# Fitting a minibinder to a charged helical surface

The site on the DUF3240 domain-containing protein from *Metallibacterium scheffleri* posed a problem of mixed chemistry. Its helices carried arginines and aspartates beside alanines and valines, so a binder had to cover nonpolar patches without burying unpaired charges. The starting design, an 89-residue minibinder, met this surface with five strands. All structures and effects described here were computed predictions, not measurements.

Target sequence: MNHDTDTLQLVLIAPRAVEDALLDALLTAQPALGGFSTLRIDGHAEDFRRASVRELVRGRIERTQFTLVLPTARVAQLLDALGTQFKGAGLHWWTTPVNDHGRLA

Starting binder sequence: STYKLEAAATEENDGNFFFAAKFVDLDTGEINVLLISLVGGYATVMLVLNGEEASRYFKYDPEKDSAEAIIEKIIELIKELFKELEENN

Predicted starting complex, target first:
Amino acid sequence: MNHDTDTLQLVLIAPRAVEDALLDALLTAQPALGGFSTLRIDGHAEDFRRASVRELVRGRIERTQFTLVLPTARVAQLLDALGTQFKGAGLHWWTTPVNDHGRLA
Amino acid sequence: STYKLEAAATEENDGNFFFAAKFVDLDTGEINVLLISLVGGYATVMLVLNGEEASRYFKYDPEKDSAEAIIEKIIELIKELFKELEENN
Repeated sequence: MNHDTDTLQLVLIAPRAVEDALLDALLTAQPALGGFSTLRIDGHAEDFRRASVRELVRGRIERTQFTLVLPTARVAQLLDALGTQFKGAGLHWWTTPVNDHGRLA
Repeated sequence: STYKLEAAATEENDGNFFFAAKFVDLDTGEINVLLISLVGGYATVMLVLNGEEASRYFKYDPEKDSAEAIIEKIIELIKELFKELEENN
């Protein structure tokens, strides 16, 4: 049975400077998003020290990945809201279909 | 410690504002970073000092909060971050 029309994995990539703002926006989103995960995909303090100030203000260094599993309609609504609120902030995203999902216990 | 500014840059787009500065601790030679963003109704301040990182943020209302008030709060957060990271060393 095909479940991919109902559920997507959404990945959001944010520059480090936008991370706190995006995290708070996701935690306070309406309707609530439920659980999601974050992963730092760039290096640590050393990456900031090696980058030029131009690279830092352009959001090219220190990206954070946010991963959410949501209904397809909710992903569309969320991307529209974030695209408005965070226009120009350097957010990237993609989706993949989720064939099956659930909780164990 | 005594710090020397080495470089700074700003970027503005779509009503957003970004600022980065690199500065050197003249006593240790360490390169430190201050990063500030105004995006999505959030002000975020991040400091890398002596290899450690910390950040603070607050939400603001562009229609109600003056630029002066936002800047004053940002300065307070910068001072808090310096105090936190210097006291941890």

## Strands facing the target's arginines

The first mutant combined Val33 to His and Val48 to Trp. Both binder valines had touched target Phe48, with Val33 also meeting Arg49 and Val48 meeting Ala45. The pair was expected to help and was kept. The binder shifted, and both new rings lay against target Arg58, with His33 adding a hydrogen bond. Aromatic rings suit arginine's flat charged group, a plausible reason for the gain.

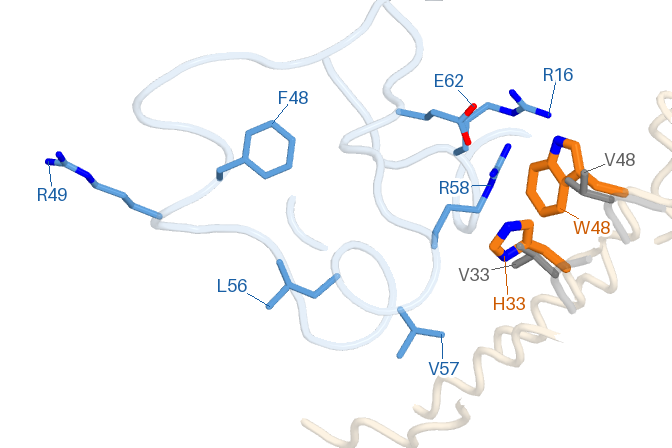
Val33 to His and Val48 to Trp near target Phe48, Arg49 and Arg58, with old side chains gray, new ones orange and target residues blue. Only one of the repeated predictions is pictured each time, with dashes for its possible hydrogen bonds; only those that persist from model to model count as bonds in the text.

Ala20 to Gln and Met46 to Glu replaced an alanine resting on target Arg54 and Val57 and a methionine against target Arg16. The predicted loss against the best design so far was large. Glu46 paired with Arg16 and Gln20 hydrogen-bonded to the backbone of target Ser52 and Val53, but binder Glu11 lost its salt bridge to Arg54. The new bonds may not have repaid the cost of burying polar groups.

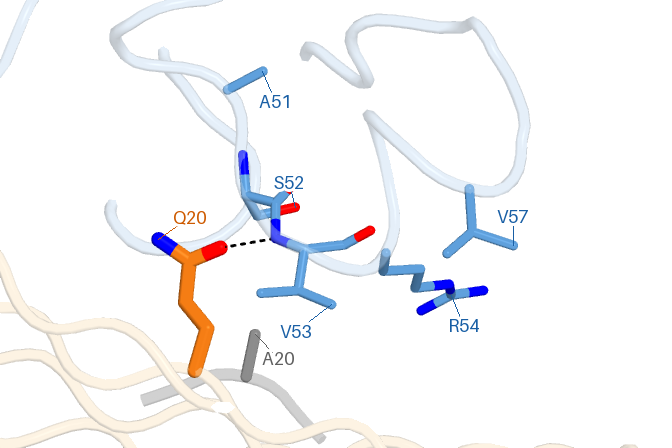
Ala20 to Gln beside target Ser52, Val53, Arg54 and Val57.

Next came Asn13 to Tyr, at a residue grazing target Gly88, and Phe18 to Pro, at one lying on target Arg54. This mutant was predicted to bind much more weakly. Both positions kept their neighbors, but Glu11's salt bridge again disappeared. Proline lacks a backbone amide hydrogen and may have disturbed the second strand.

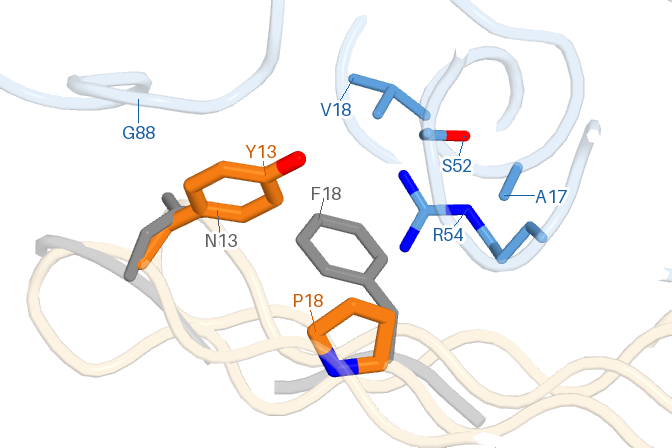
Asn13 to Tyr and Phe18 to Pro with target Arg54 and Gly88.

Asp14 to Gly altered a loop residue touching target Lys87 and Gly88, while Glu53 to Asp shortened a side chain bridging target Arg16 and Arg40. Together they were expected to hurt. Gly14 only brushed Lys87, and Asp53 paired with Arg16 alone, suggesting that reaching both arginines required glutamate's length.

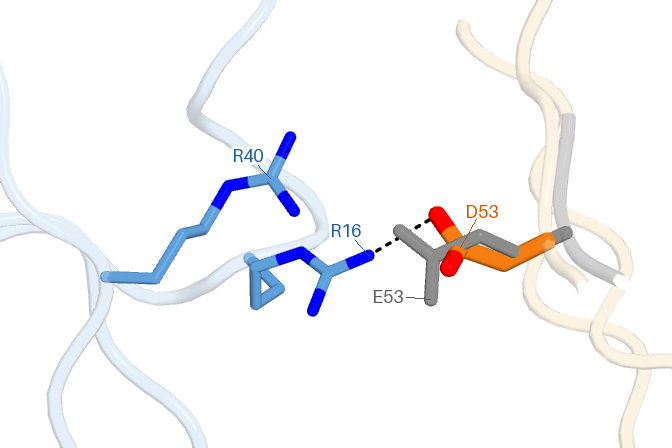
Glu53 to Asp with target Arg16 and Arg40.

## The aspartate patch and the first strand

Ala8 to Leu accompanied Tyr42 to Leu. The alanine had hardly reached target Val57, whereas the tyrosine had covered target Ala21 and hydrogen-bonded to Asp24 and the Ala25 backbone. A large predicted loss followed, and the binder could not be placed reliably. Removing the tyrosine's bonds was a possible cause, although added bulk at position 8 could also have mattered.

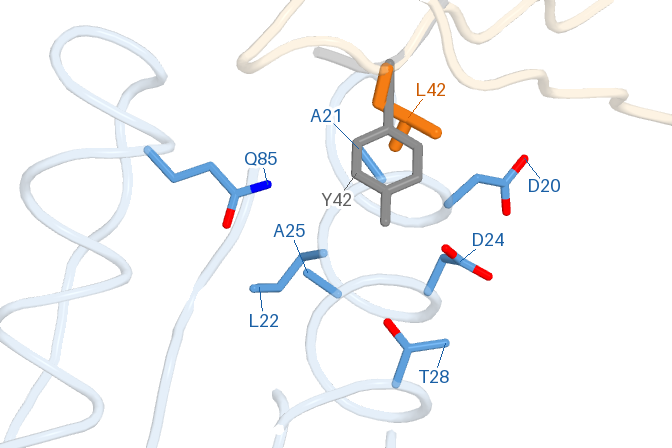
Tyr42 to Leu, laid onto the earlier design's pose, near target Ala21, Asp24 and Ala25.

Tyr42 to Phe removed just the hydroxyl from that tyrosine, and Trp48 to Asp replaced the ring on target Arg58. Weaker binding was predicted. Phe42 still covered target Ala21 and Asp24 but made no hydrogen bonds to the target. Asp48 formed a salt bridge with Arg58, while binder Glu53 came near the similarly charged target Glu62. The missing hydroxyl, the missing ring or this repulsion could each have contributed.

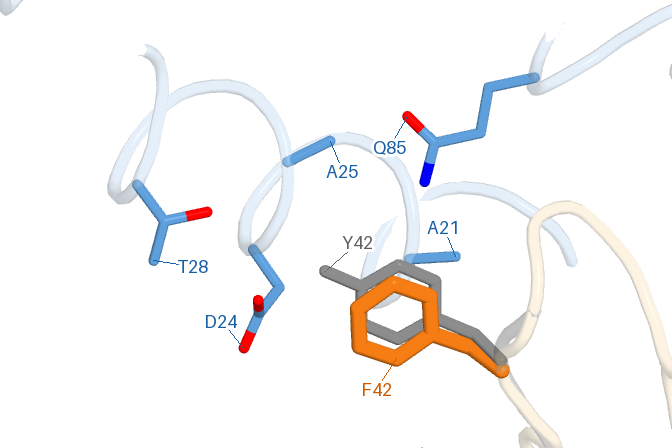
Tyr42 to Phe beside target Ala21, Asp24 and Ala25.

Glu11 to Asp and Leu35 to Val shortened two side chains. The glutamate had bonded to target Arg54 and the Val53 backbone, and the leucine had skimmed target Ala17. The result was a predicted loss. Val35 remained marginal, but Asp11 switched to target Arg58, which lost its hydrogen bond to binder His33. The shorter acid apparently favored a poorer arrangement of partners.

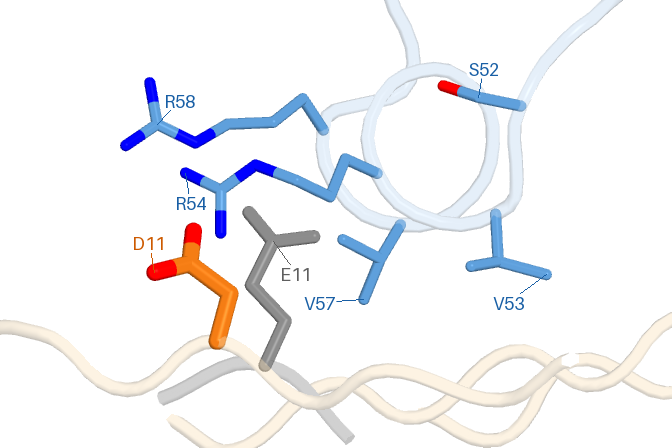
Glu11 to Asp among target Val53, Arg54, Val57 and Arg58.

Thr44 to Val and Tyr57 to Trp changed two residues lying on target Asp20, of which the tyrosine also hydrogen-bonded to target Asp24. Predicted to bind more tightly, this mutant became the best design so far. Val44 stayed on Asp20, and Trp57 covered both aspartates without that hydrogen bond. Binder Tyr42 and Met46 gained contacts with target Phe86 and Ala17, respectively, so better overall packing may have explained the gain.

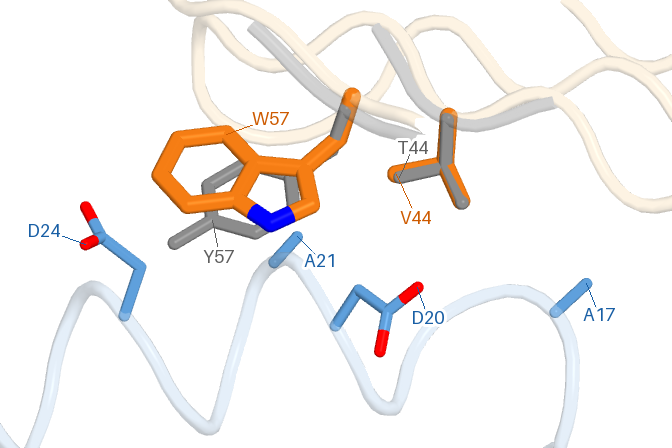
Thr44 to Val and Tyr57 to Trp with target Asp20 and Asp24.

Glu11 to Thr and Leu35 to Met again replaced the partner of target Arg54 and the distant neighbor of target Ala17. These edits were expected to hurt badly, and no dependable pose emerged. Threonine lacks glutamate's charge and, like aspartate, its reach, which suggested that the link to Arg54 mattered.

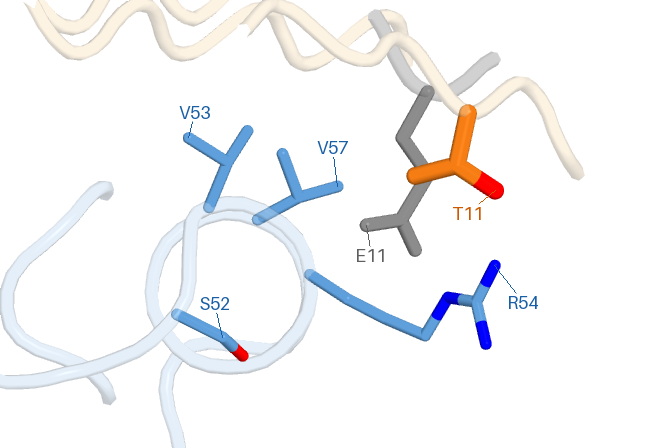
Glu11 to Thr near target Val53 and Arg54.

## The middle of the sheet and its flanks

Ala20 to Met enlarged the residue against target Arg54 and Val57, while Glu53 to Ser removed the acid between target Arg16 and Arg40. Binding was predicted to be much weaker. Met20 added a contact with target Val53, but Ser53 offered only a hydrogen bond to Arg16, and binder Glu11 lost its salt bridge. Lost charge pairing probably outweighed any added packing.

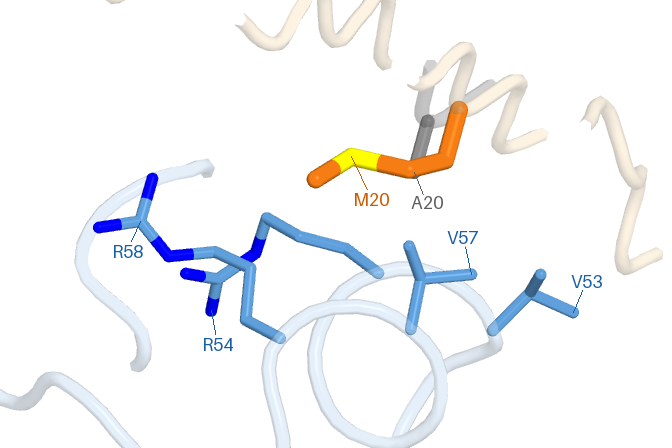
Ala20 to Met among target Val53, Arg54, Val57 and Arg58.

Ala20 to Ile changed the same alanine, alongside Trp57 to Lys at the ring covering target Asp20 and Asp24. This brought a large predicted loss, with no trustworthy pose to interpret. Lysine might have complemented the aspartates, but losing the ring or crowding position 20 with a branched side chain may have cost more.

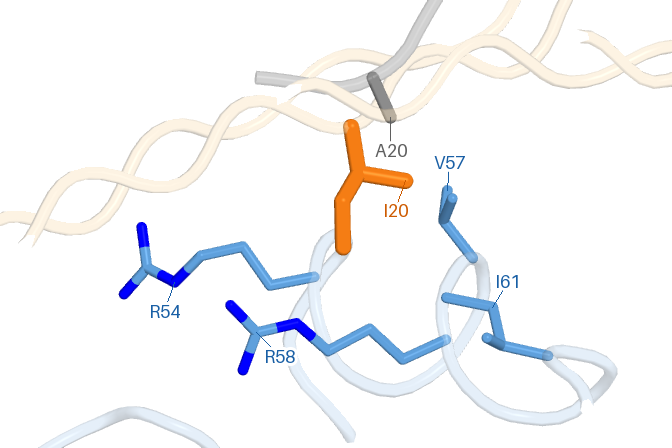
Ala20 to Ile near target Arg54, Val57 and Arg58.

Ala20 to Val, again facing target Arg54 and Val57, was paired with Ser37 to Met, which removed a hydrogen bond to the target's Ala17 backbone. The mutant was predicted to bind far more weakly. Val20 now met target Val53, Met37 lay on target Ala17 and Val18, and binder His33 no longer rested on target Arg58. The extra bulk seemed to have displaced the sheet.

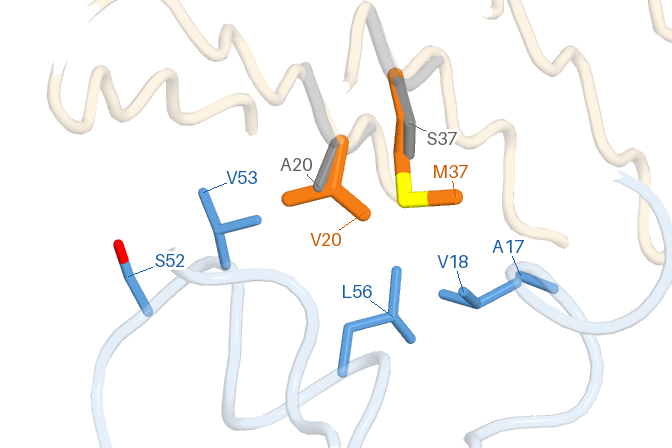
Ala20 to Val and Ser37 to Met near target Ala17, Val18 and Val53, with the old binder laid onto the new pose.

His33 to Arg replaced a ring against target Arg58, and Ser55 to Tyr replaced a hydrogen-bond partner of target Asp20. The combination was expected to hurt considerably. Arg33 found no lasting contact, perhaps because Arg58 repelled it, and Tyr55 leaned on Asp20 without reproducing serine's bond.

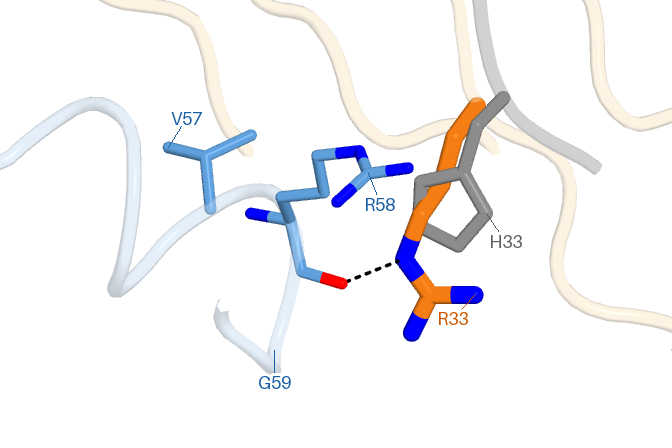
His33 to Arg beside target Val57, Arg58 and Gly59.

Ala8 to His and Glu53 to Asn altered a faint contact with target Val57 and the bridge between target Arg16 and Arg40. The predicted loss was large. His8 scarcely met target Val53, Asn53 only hydrogen-bonded to Arg16, and several contacts with target Arg54 vanished. As with serine, a neutral side chain seemed a poor substitute for the acid.

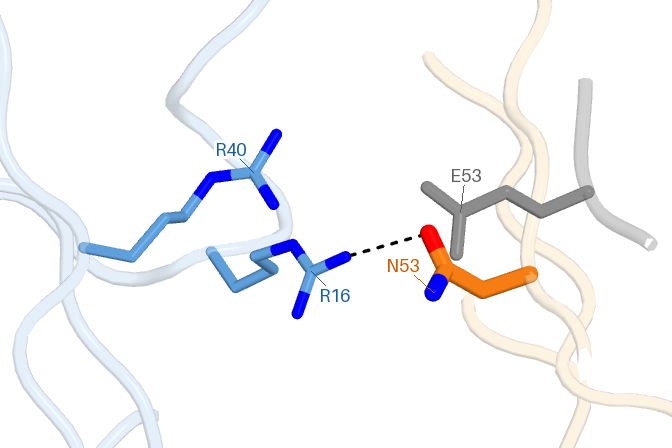
Glu53 to Asn with target Arg16 and Arg40.

Ala20 to Met returned opposite target Arg54 and Val57, now with Leu35 to Ser at the fringe of target Ala17. This was a predicted gain, and both edits were kept. Met20 retained alanine's partners and reached target Arg58, whose backbone gained a hydrogen bond from binder His33. Ser35 stayed marginal, and binder Ser37 lost its bond to Ala17. Flexible methionine plausibly fitted along the arginines. Its earlier loss may have reflected the removal of Glu53, or the smaller Ser35 may have made room here.

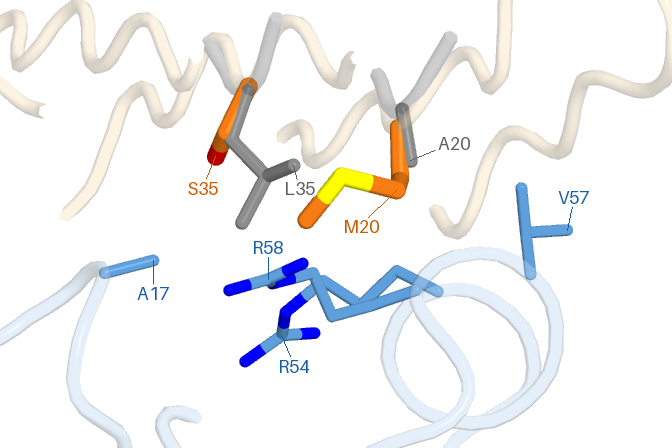
Ala20 to Met and Leu35 to Ser with target Ala17, Arg54, Val57 and Arg58.

Phe18 to Leu and Trp57 to Ile replaced the rings on target Arg54 and on target Asp20 and Asp24. Much weaker binding was predicted than for the best design so far, and the pose was uncertain. The smaller aliphatic side chains may have lacked the flat surface needed to cover these residues.

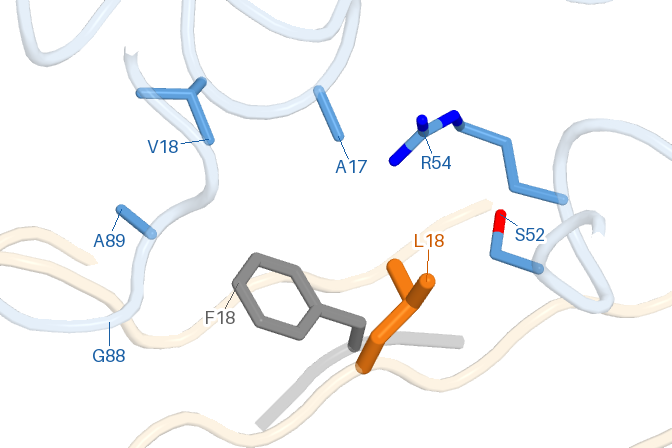
Phe18 to Leu near target Ala17, Val18 and Arg54.

## The whole interface

The best design overall carried Ala20 to Met, Val33 to His, Leu35 to Ser, Thr44 to Val, Val48 to Trp and Tyr57 to Trp. It had a confidently modelled interface and was predicted to bind much more tightly than the starting design.

Final binder sequence: STYKLEAAATEENDGNFFFMAKFVDLDTGEINHLSISLVGGYAVVMLWLNGEEASRWFKYDPEKDSAEAIIEKIIELIKELFKELEENN

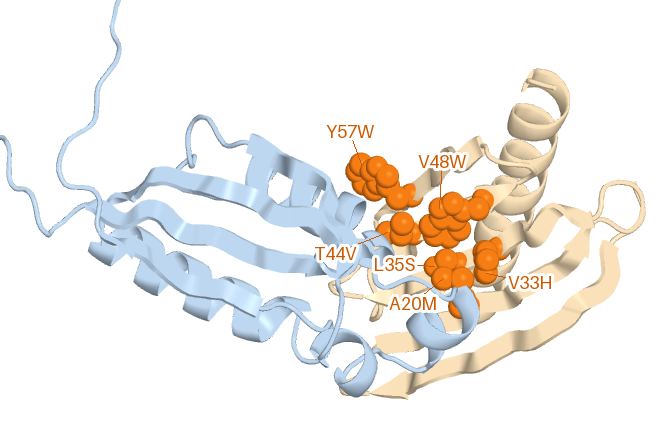
The final complex, with the target pale blue, the binder pale orange and side chains differing from the start as orange spheres.

Because edits came in pairs, preferences at single positions remained inferences. The predictions favored long acids on the binder, with Glu11 reaching target Arg54 and Glu53 spanning target Arg16 and Arg40. Around target Arg54 and Arg58, they favored the binder rings Phe18, His33 and Trp48, plus unbranched Met20 when accompanied by Ser35. Over target Asp20 and Asp24, they favored packing from binder Val44 and Trp57 and hydroxyl groups from Tyr42 and Ser55.

The predictions disfavored mutants that shortened or neutralized either glutamate, or removed the rings at binder positions 18, 42, 48 and 57. Other choices to avoid, in the pairs tried, were glutamine or a branched residue at position 20, arginine at 33, loss of the hydroxyl at 42, and added bulk at 8, 37 or 55.